# A minibinder at the surface of a Nudix hydrolase domain

The target was a Nudix hydrolase domain-containing protein from Gammaproteobacteria: MEHRIRAAGILIKDGAMLLLRVKDFSGEYWVPPGGGMEPSDHSSRACVVREFKEEAGIDVQAGELICVREFLETHTERYHAEFFYMIDSFLGTPHLENLKGLNDEGYIQSVEWVPIPQLADKRIYPTELKNKLIDLIETQHFSTHLGSYVQGQFEHINHL

The starting design was a 63-residue minibinder: MTLAEQAEMYARDLDASWNGERHHPVPPGWLEMAYAMLRKIQAALPSPEVQRYIDRLEEEWSR

In silico complex, binder last:
Amino acid sequence: MEHRIRAAGILIKDGAMLLLRVKDFSGEYWVPPGGGMEPSDHSSRACVVREFKEEAGIDVQAGELICVREFLETHTERYHAEFFYMIDSFLGTPHLENLKGLNDEGYIQSVEWVPIPQLADKRIYPTELKNKLIDLIETQHFSTHLGSYVQGQFEHINHL
Amino acid sequence: MTLAEQAEMYARDLDASWNGERHHPVPPGWLEMAYAMLRKIQAALPSPEVQRYIDRLEEEWSR
Repeated sequence: MEHRIRAAGILIKDGAMLLLRVKDFSGEYWVPPGGGMEPSDHSSRACVVREFKEEAGIDVQAGELICVREFLETHTERYHAEFFYMIDSFLGTPHLENLKGLNDEGYIQSVEWVPIPQLADKRIYPTELKNKLIDLIETQHFSTHLGSYVQGQFEHINHL
Repeated sequence: MTLAEQAEMYARDLDASWNGERHHPVPPGWLEMAYAMLRKIQAALPSPEVQRYIDRLEEEWSR
């Protein structure tokens, strides 16, 4: 079984969250900027900073660890640990130009400020972005472990 | 989008997922959708390449 550490960042400004709109054969959905750790990343915090530059074209300062989520990706047999960081500040205007020539060029369609009230009407992954992560931020319940899950038929079962 | 272009889209997305190149895990029902659509495409426009993706998905579900 392969193991992968992933990091993503939650950036909220003026009541809107910065999300990537992606498209595959299942249609459109929204995800926070992020990805897998690379050898040059000395931490999951460094990973999220690099991913924001690559995917959203901005320089960010990562803050508190909001939560960790674990899951088994069953079709690849990869076990993931996902680290979600608060983004405290950023420089620049979001854009996709750093993705040109990369594998994700046809997948990532736009980087968007999505008003938080509109999240309920969108396909967003992980689904905790719609409610639980926002609650953790507002109550400052940082460093929360959201659980460990198995993709598929029983995905709702927390194995912690 | 033509059937050939649709098949290329499914193939690209499956390859990217299998290679660990996607930013987030696939949505619920994603593999089942790919399988159903690839079978429709294969029936309308047969291709050895599309058949290989169908065969791999069937093999994974039989395990």

The site combined several kinds of surface. One target loop displayed Asp24, Phe25 and Ser26, and another carried Thr74, His75 and Thr76. The target's strands supplied Arg6, Tyr29, Val31 and Phe71, and its helices added Glu51, Glu55 and Tyr107. The binder met this site mainly with helix 1, helix 2 and the loop connecting them.

All structures were predicted, and every binding outcome was inferred from them rather than measured. Each mutant was compared with the template, the best design up to that point. Mutation names always refer to binder residues.

## The connecting loop and its flanking helices

The mutation p.His24Lys replaced a loop histidine that rested against target Val31. For this variant, the predicted affinity held steady, and the template was kept. Lysine still touched Val31, reached target Tyr107, hydrogen-bonded to the backbone of target Gly34 and formed a salt bridge with target Glu55. Binder His23 meanwhile let go of target Asp104, which may have offset those additions.

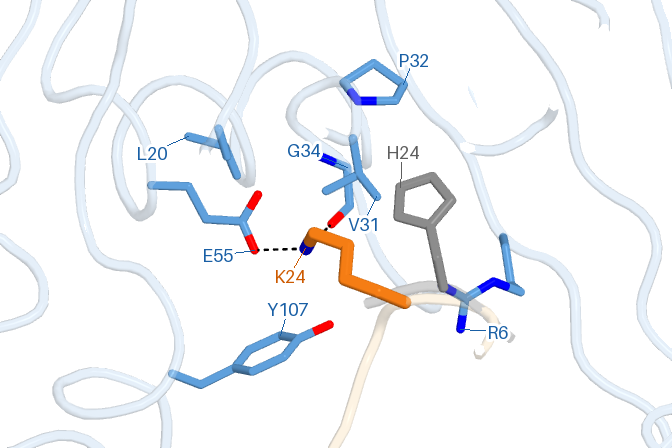
The p.His24Lys site, with the old side chain in gray, the new one in orange, and target residues including Val31, Gly34, Glu55 and Tyr107 in blue. The close-ups each come from a single predicted structure, whose polar contacts are dashed; the description keeps to bonds found in a majority of the models.

In helix 1, p.Asp13Asn neutralized an aspartate that lay against target Asp24 and Phe25 and hydrogen-bonded to the Phe25 backbone. The computed outcome, relative to the template, was a loss. No reliable bound structure emerged. Although the mutation removed a close pairing of like charges, the carboxylate may have been the better acceptor for the backbone hydrogen bond.

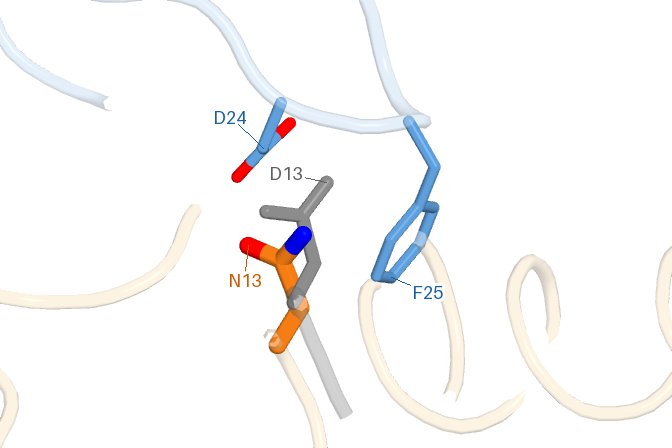
The p.Asp13Asn site beside target Asp24 and Phe25.

Loop residue Arg22, which leaned on target Tyr107, was changed by p.Arg22Met. After this mutation, the binder was predicted to bind more loosely, and it could not be placed with confidence. Methionine is long and flexible but uncharged, so arginine's charge may have mattered near target Asp24 and Asp104.

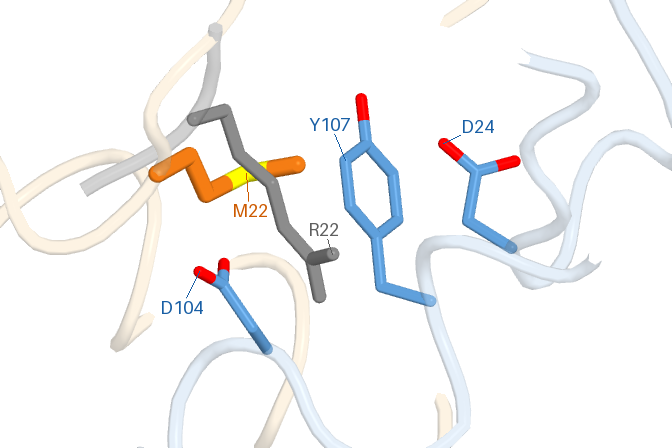
The p.Arg22Met site with target Asp24, Asp104 and Tyr107.

In helix 2, p.Met33Asp altered a methionine in contact with target Phe25 and Ser26. Compared with the template, this mutant showed a loss of predicted affinity. Its bound arrangement was uncertain, but a short, charged side chain was probably poor cover for an aromatic ring, since burying a carboxylate strips away its water.

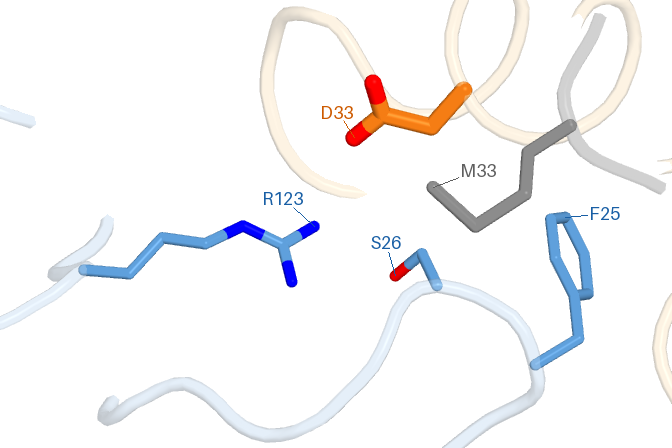
The p.Met33Asp site with target Phe25, Ser26 and Arg123.

Back in the loop, p.Pro25Met replaced a proline that sat on target Phe71. The modelled affinity of this variant stayed level, and proline was retained. Methionine also met Phe71, although binder Val26 lost contact with target His75. Nonpolar contact here seemed not to require proline's rigid ring.

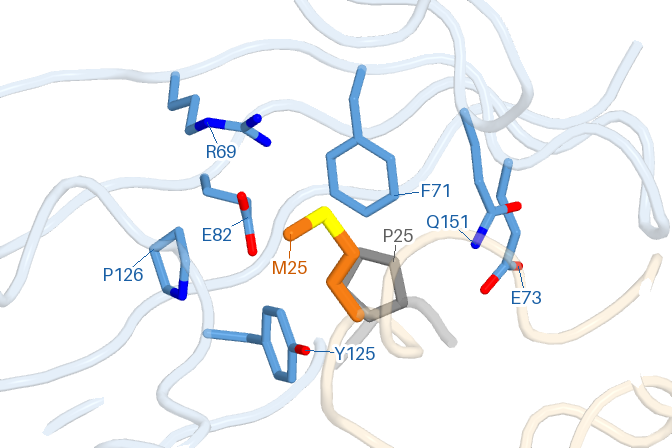
The p.Pro25Met site near target Phe71, Glu82 and Tyr125.

The neighboring mutation, p.Val26Asn, put an amide where valine had touched target His75. Against the template, the predicted outcome was a wash, and valine stayed. Asparagine only grazed target Glu73, His75 and Gln151, suggesting that valine's contact had contributed little.

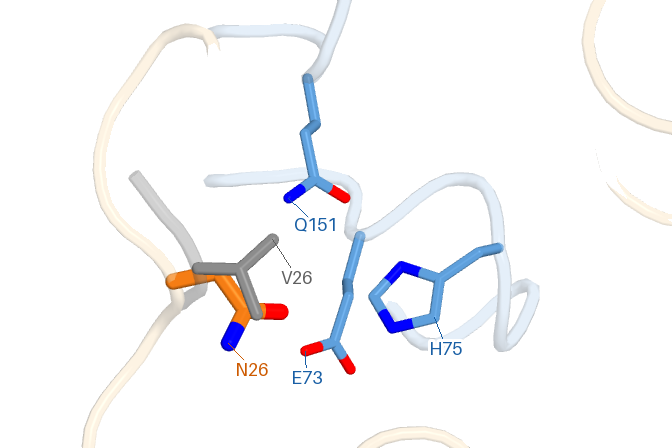
The p.Val26Asn site with target Glu73, His75 and Gln151.

With p.Asp13Tyr, an aromatic ring replaced the helix 1 aspartate that adjoined target Asp24 and bonded to the backbone of target Phe25. The resulting binder was expected to bind less tightly, and no dependable complex was obtained. Bulk may have contributed, but asparagine had also fared poorly, making the missing carboxylate the simpler explanation for both.

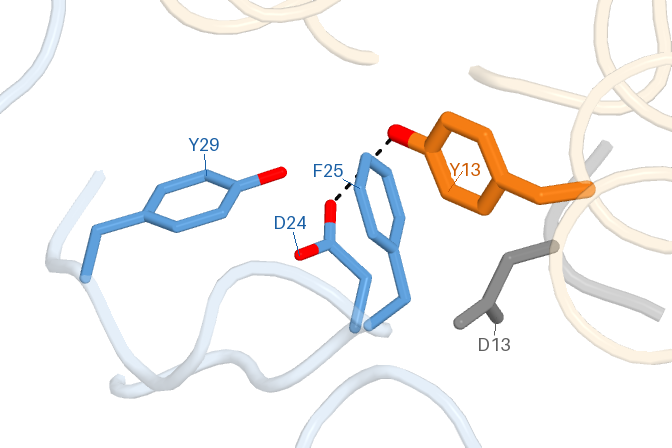
The p.Asp13Tyr site with target Asp24, Phe25 and Tyr29.

The mutation p.Pro25Ile exchanged the loop proline on target Phe71 for a branched side chain. Relative to the template, this binder showed no change in computed affinity and was not carried forward. Isoleucine touched target Phe71 and Glu82, while packing lapsed between binder His23 and target Asp104, and between binder Val26 and target His75. As with methionine, covering Phe71 appeared sufficient.

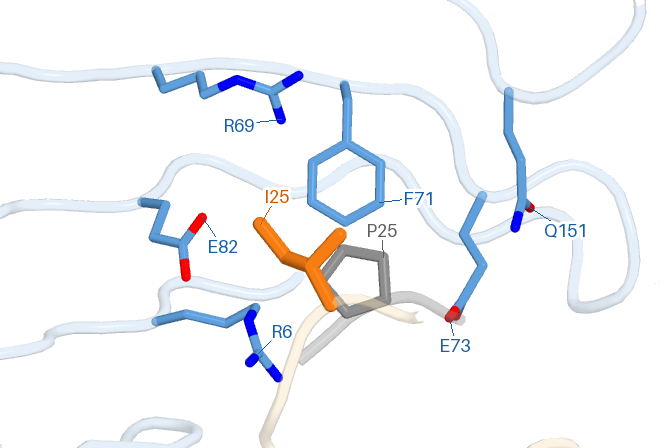
The p.Pro25Ile site near target Arg6, Phe71 and Glu82.

In p.Arg22Trp, tryptophan took the place of the loop arginine beside target Tyr107. For this variant, the predicted affinity declined. The binder's position was too uncertain to assign contacts. Tryptophan can stack with tyrosine, but like methionine it lacks the charged guanidinium group that this position seemed to prefer.

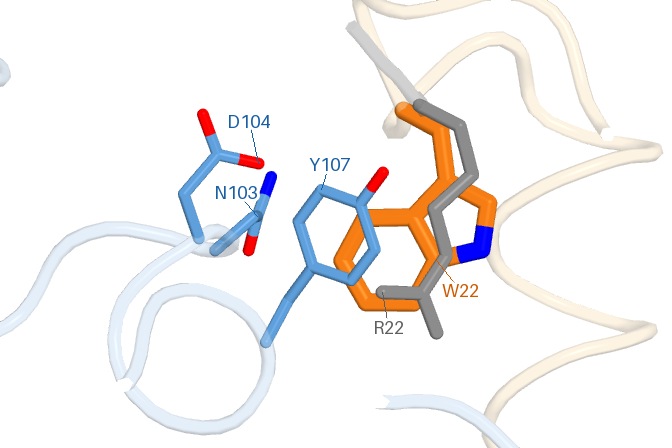
The p.Arg22Trp site with target Asn103, Asp104 and Tyr107.

Farther along the loop, p.Pro27Phe replaced a proline nestled against target Tyr29 and Tyr125. The modelled result, with the template as reference, was a loss, and no convincing bound geometry appeared. Phenylalanine may have been too large for the space, or the loop may have needed proline's backbone restraint.

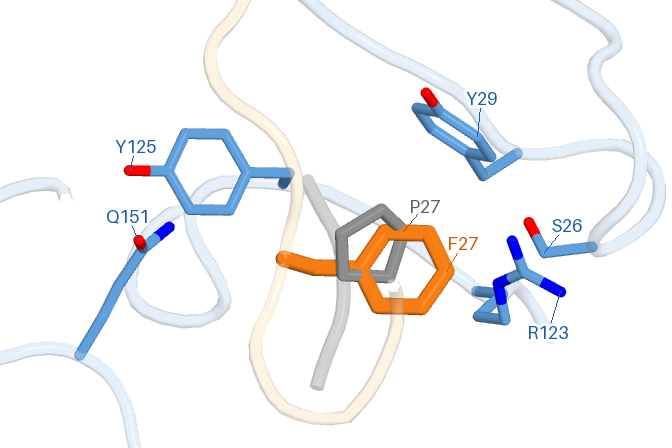
The p.Pro27Phe site near target Tyr29, Arg123 and Tyr125.

## The loop near target Glu55 and Tyr107

The mutation p.His23Asn changed a histidine that lay against target Asp104, hydrogen-bonded to it and to target Glu55, and bonded through its backbone to target Arg6. After this change, the binder was predicted to bind more tightly, and it became the template. Asparagine kept those hydrogen-bond partners, added target Glu51, made a backbone hydrogen bond with Asp104 and settled against target Gly35. Its compact amide probably fitted this acidic cluster better than the ring had.

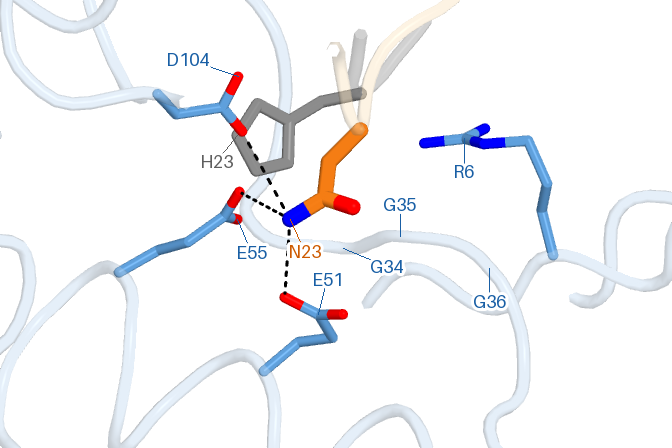
The p.His23Asn site among target Arg6, Gly35, Glu51, Glu55 and Asp104.

On that template, p.Arg22Ile replaced the arginine touching target Tyr107. The mutant showed lower predicted affinity than the template. Isoleucine still touched Tyr107, but binder Asn23 lost its hydrogen bond to target Glu55, and binder His24 lost contact with target Pro33. Together with the methionine and tryptophan results, this suggested that nonpolar contact could not stand in for arginine's polar tip.

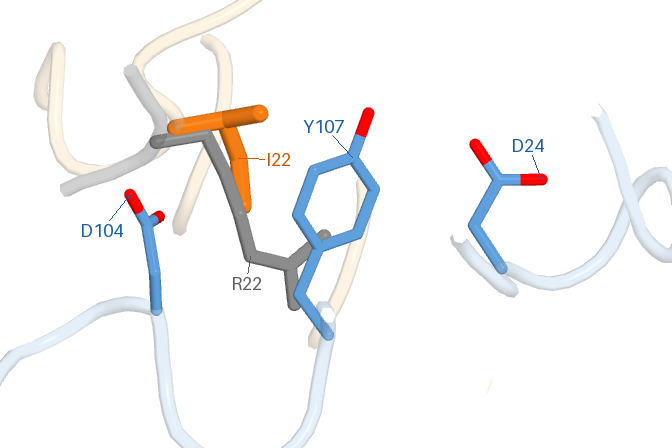
The p.Arg22Ile site with target Asp24, Asp104 and Tyr107.

## Contacts with target Phe25 and Val31

In helix 1, p.Tyr10Ile altered a tyrosine lying on target Phe25. The computed affinity of this variant improved, and Ile10 joined Asn23 in the template. Isoleucine also lay on Phe25. Elsewhere, binder Arg22 gained a salt bridge with target Asp24 and hydrogen bonds to target Tyr29 and Tyr107, while binder Asn23 lost its contacts with target Gly35 and Asp104. The smaller side chain may have let the binder seat differently, though the local contact alone did not explain the gain.

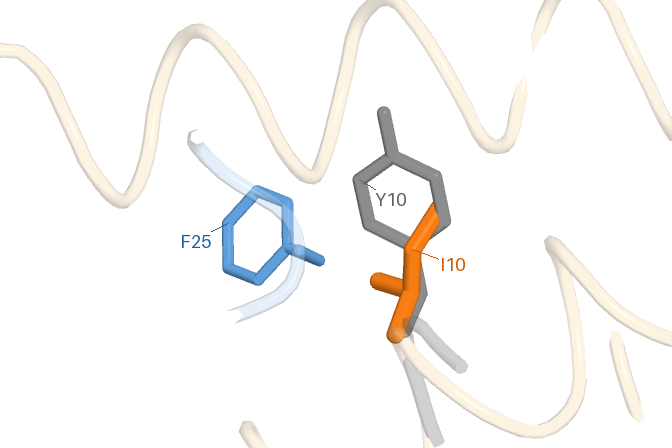
The p.Tyr10Ile site beside target Phe25.

The mutation p.His24Lys was then made in this background. Here the loop histidine touched target Val31, Pro33, Gly34 and Tyr107, and hydrogen-bonded to target Arg6, Glu55 and the Gly34 backbone. The predicted outcome against this template was a loss. Lysine made the same contacts as in the earlier mutant, missing Arg6 and Pro33, and binder Arg22 lost its hydrogen bonds to target Tyr29 and Tyr107. A previously neutral mutation had probably become costly because histidine now had more to give up.

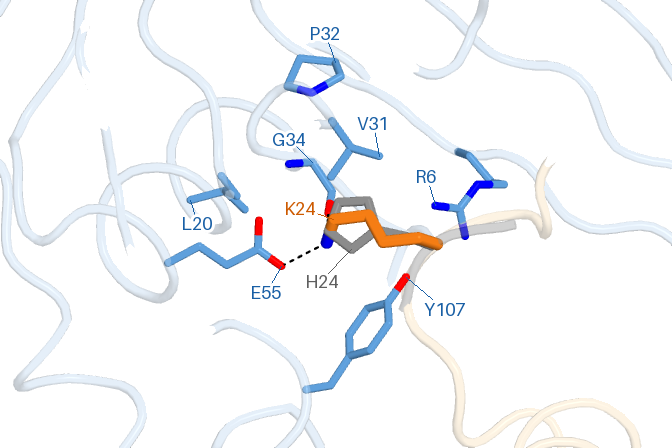
The p.His24Lys site near target Arg6, Val31, Gly34, Glu55 and Tyr107.

## The surface around target His75 and Gln151

In helix 3, p.Glu60Asp shortened a glutamate that only brushed target His75. Afterward, the binder was expected to bind much as before, so glutamate was kept. Aspartate made fuller contact with His75, but exchanging one acid for another at this peripheral position apparently mattered little.

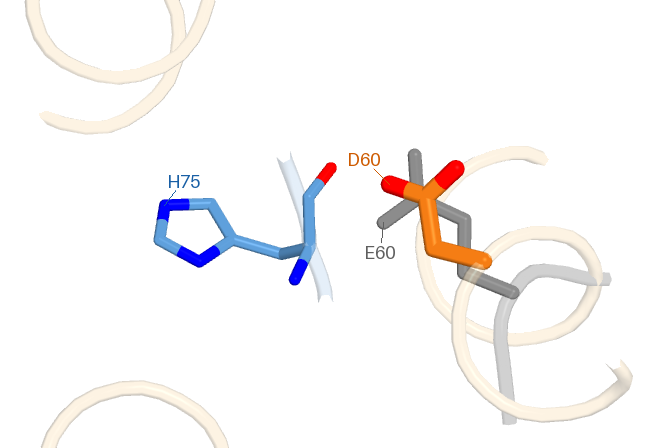
The p.Glu60Asp site beside target His75.

In helix 1, p.Ser17His replaced a serine that hydrogen-bonded to target His75 and, through its backbone, to target Arg78. Compared with the template, this binder showed a gain in predicted affinity, and the mutation was carried forward. Histidine lay against target Glu73 and hydrogen-bonded to target Gln151. Binder Asn23, Pro28 and Leu31 gained contacts with target Gly35, Thr127 and Gln151, respectively, although binder Arg22 lost its salt bridge and its hydrogen bonds to the target tyrosines. The larger polar ring probably reached surface that serine could not.

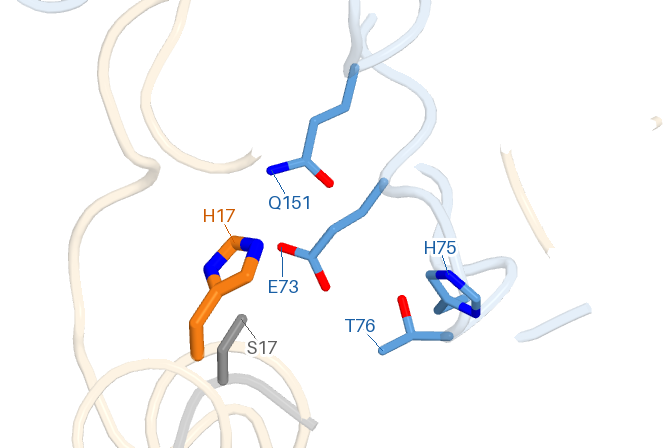
The p.Ser17His site with target Glu73, His75, Thr76 and Gln151.

That histidine, in contact with target Glu73 and Gln151, was changed by p.His17Tyr. For this variant, the modelled affinity held steady, and histidine remained. Tyrosine preserved both contacts, touched target Thr76 and made a backbone hydrogen bond to target Arg78. The binder loop gained polar links to target Arg4, Asp24 and Tyr29 but lost packing against target Gly35 and Tyr107, and binder Trp18 parted from Thr76. Either polar ring seemed adequate, with the other changes roughly cancelling.

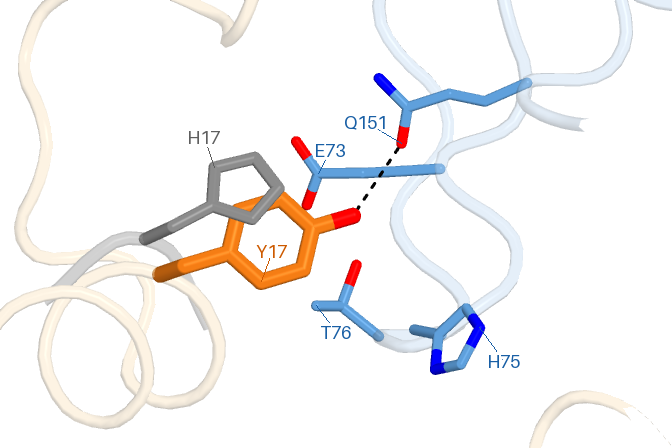
The p.His17Tyr site with target Glu73, His75, Thr76 and Gln151.

The loop mutation p.Val26Ile enlarged a valine that by then only skimmed target Tyr29, Tyr125, Gln151 and Glu155. The computed outcome was even with the template, which was retained. Isoleucine met Gln151, and binder Pro27 and Pro28 gained contact with target Tyr125. Binder His17 traded its Gln151 hydrogen bond for a backbone bond to target Arg78, while binder Trp18 lost its packing against target His75 and Thr76. As with asparagine, position 26 appeared tolerant.

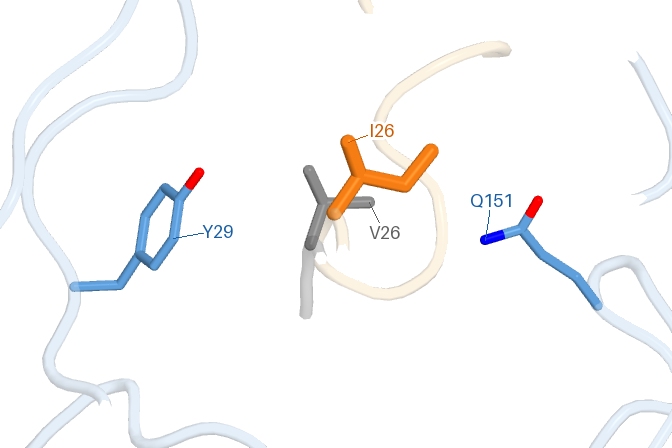
The p.Val26Ile site with target Tyr29 and Gln151.

## The whole interface

The best design carried p.Tyr10Ile + p.Ser17His + p.His23Asn. It was predicted to bind far better than the starting design, and its interface was modelled with confidence.

Its sequence was: MTLAEQAEMIARDLDAHWNGERNHPVPPGWLEMAYAMLRKIQAALPSPEVQRYIDRLEEEWSR

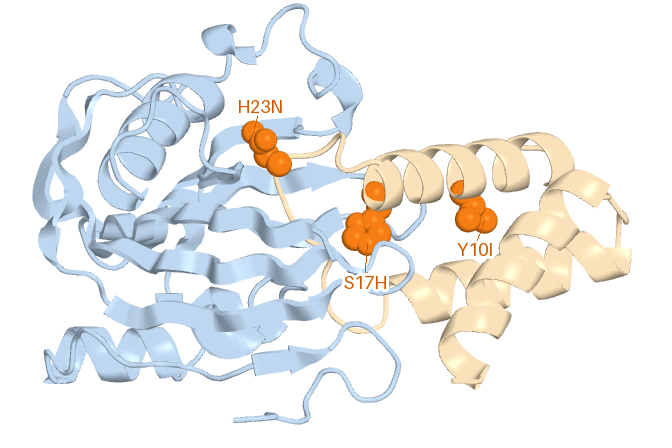
The final complex, with the target in pale blue, the binder in pale orange, and the side chains changed from the start as orange spheres.

The predictions favored a nonpolar cradle for target Phe25, built from binder Met9, Ile10, Trp30, Met33, Ala34 and Met37, with binder Asp13 bonding to the Phe25 backbone. In the binder's loop, they favored arginine at 22, a small amide at 23 facing target Glu51 and Glu55, histidine at 24 and proline at 27. Binder position 17 was best served by a polar ring reaching target Glu73 and Gln151. Binder position 25 accepted each nonpolar residue tried against target Phe71, and positions 26 and 60 tolerated modest changes.

The changes to avoid in the binder, on these predictions, were removing the charge of Asp13 or Arg22, placing an acid at 33, placing a large aromatic ring at 27, and substituting lysine for His24 once it was closely engaged with the target.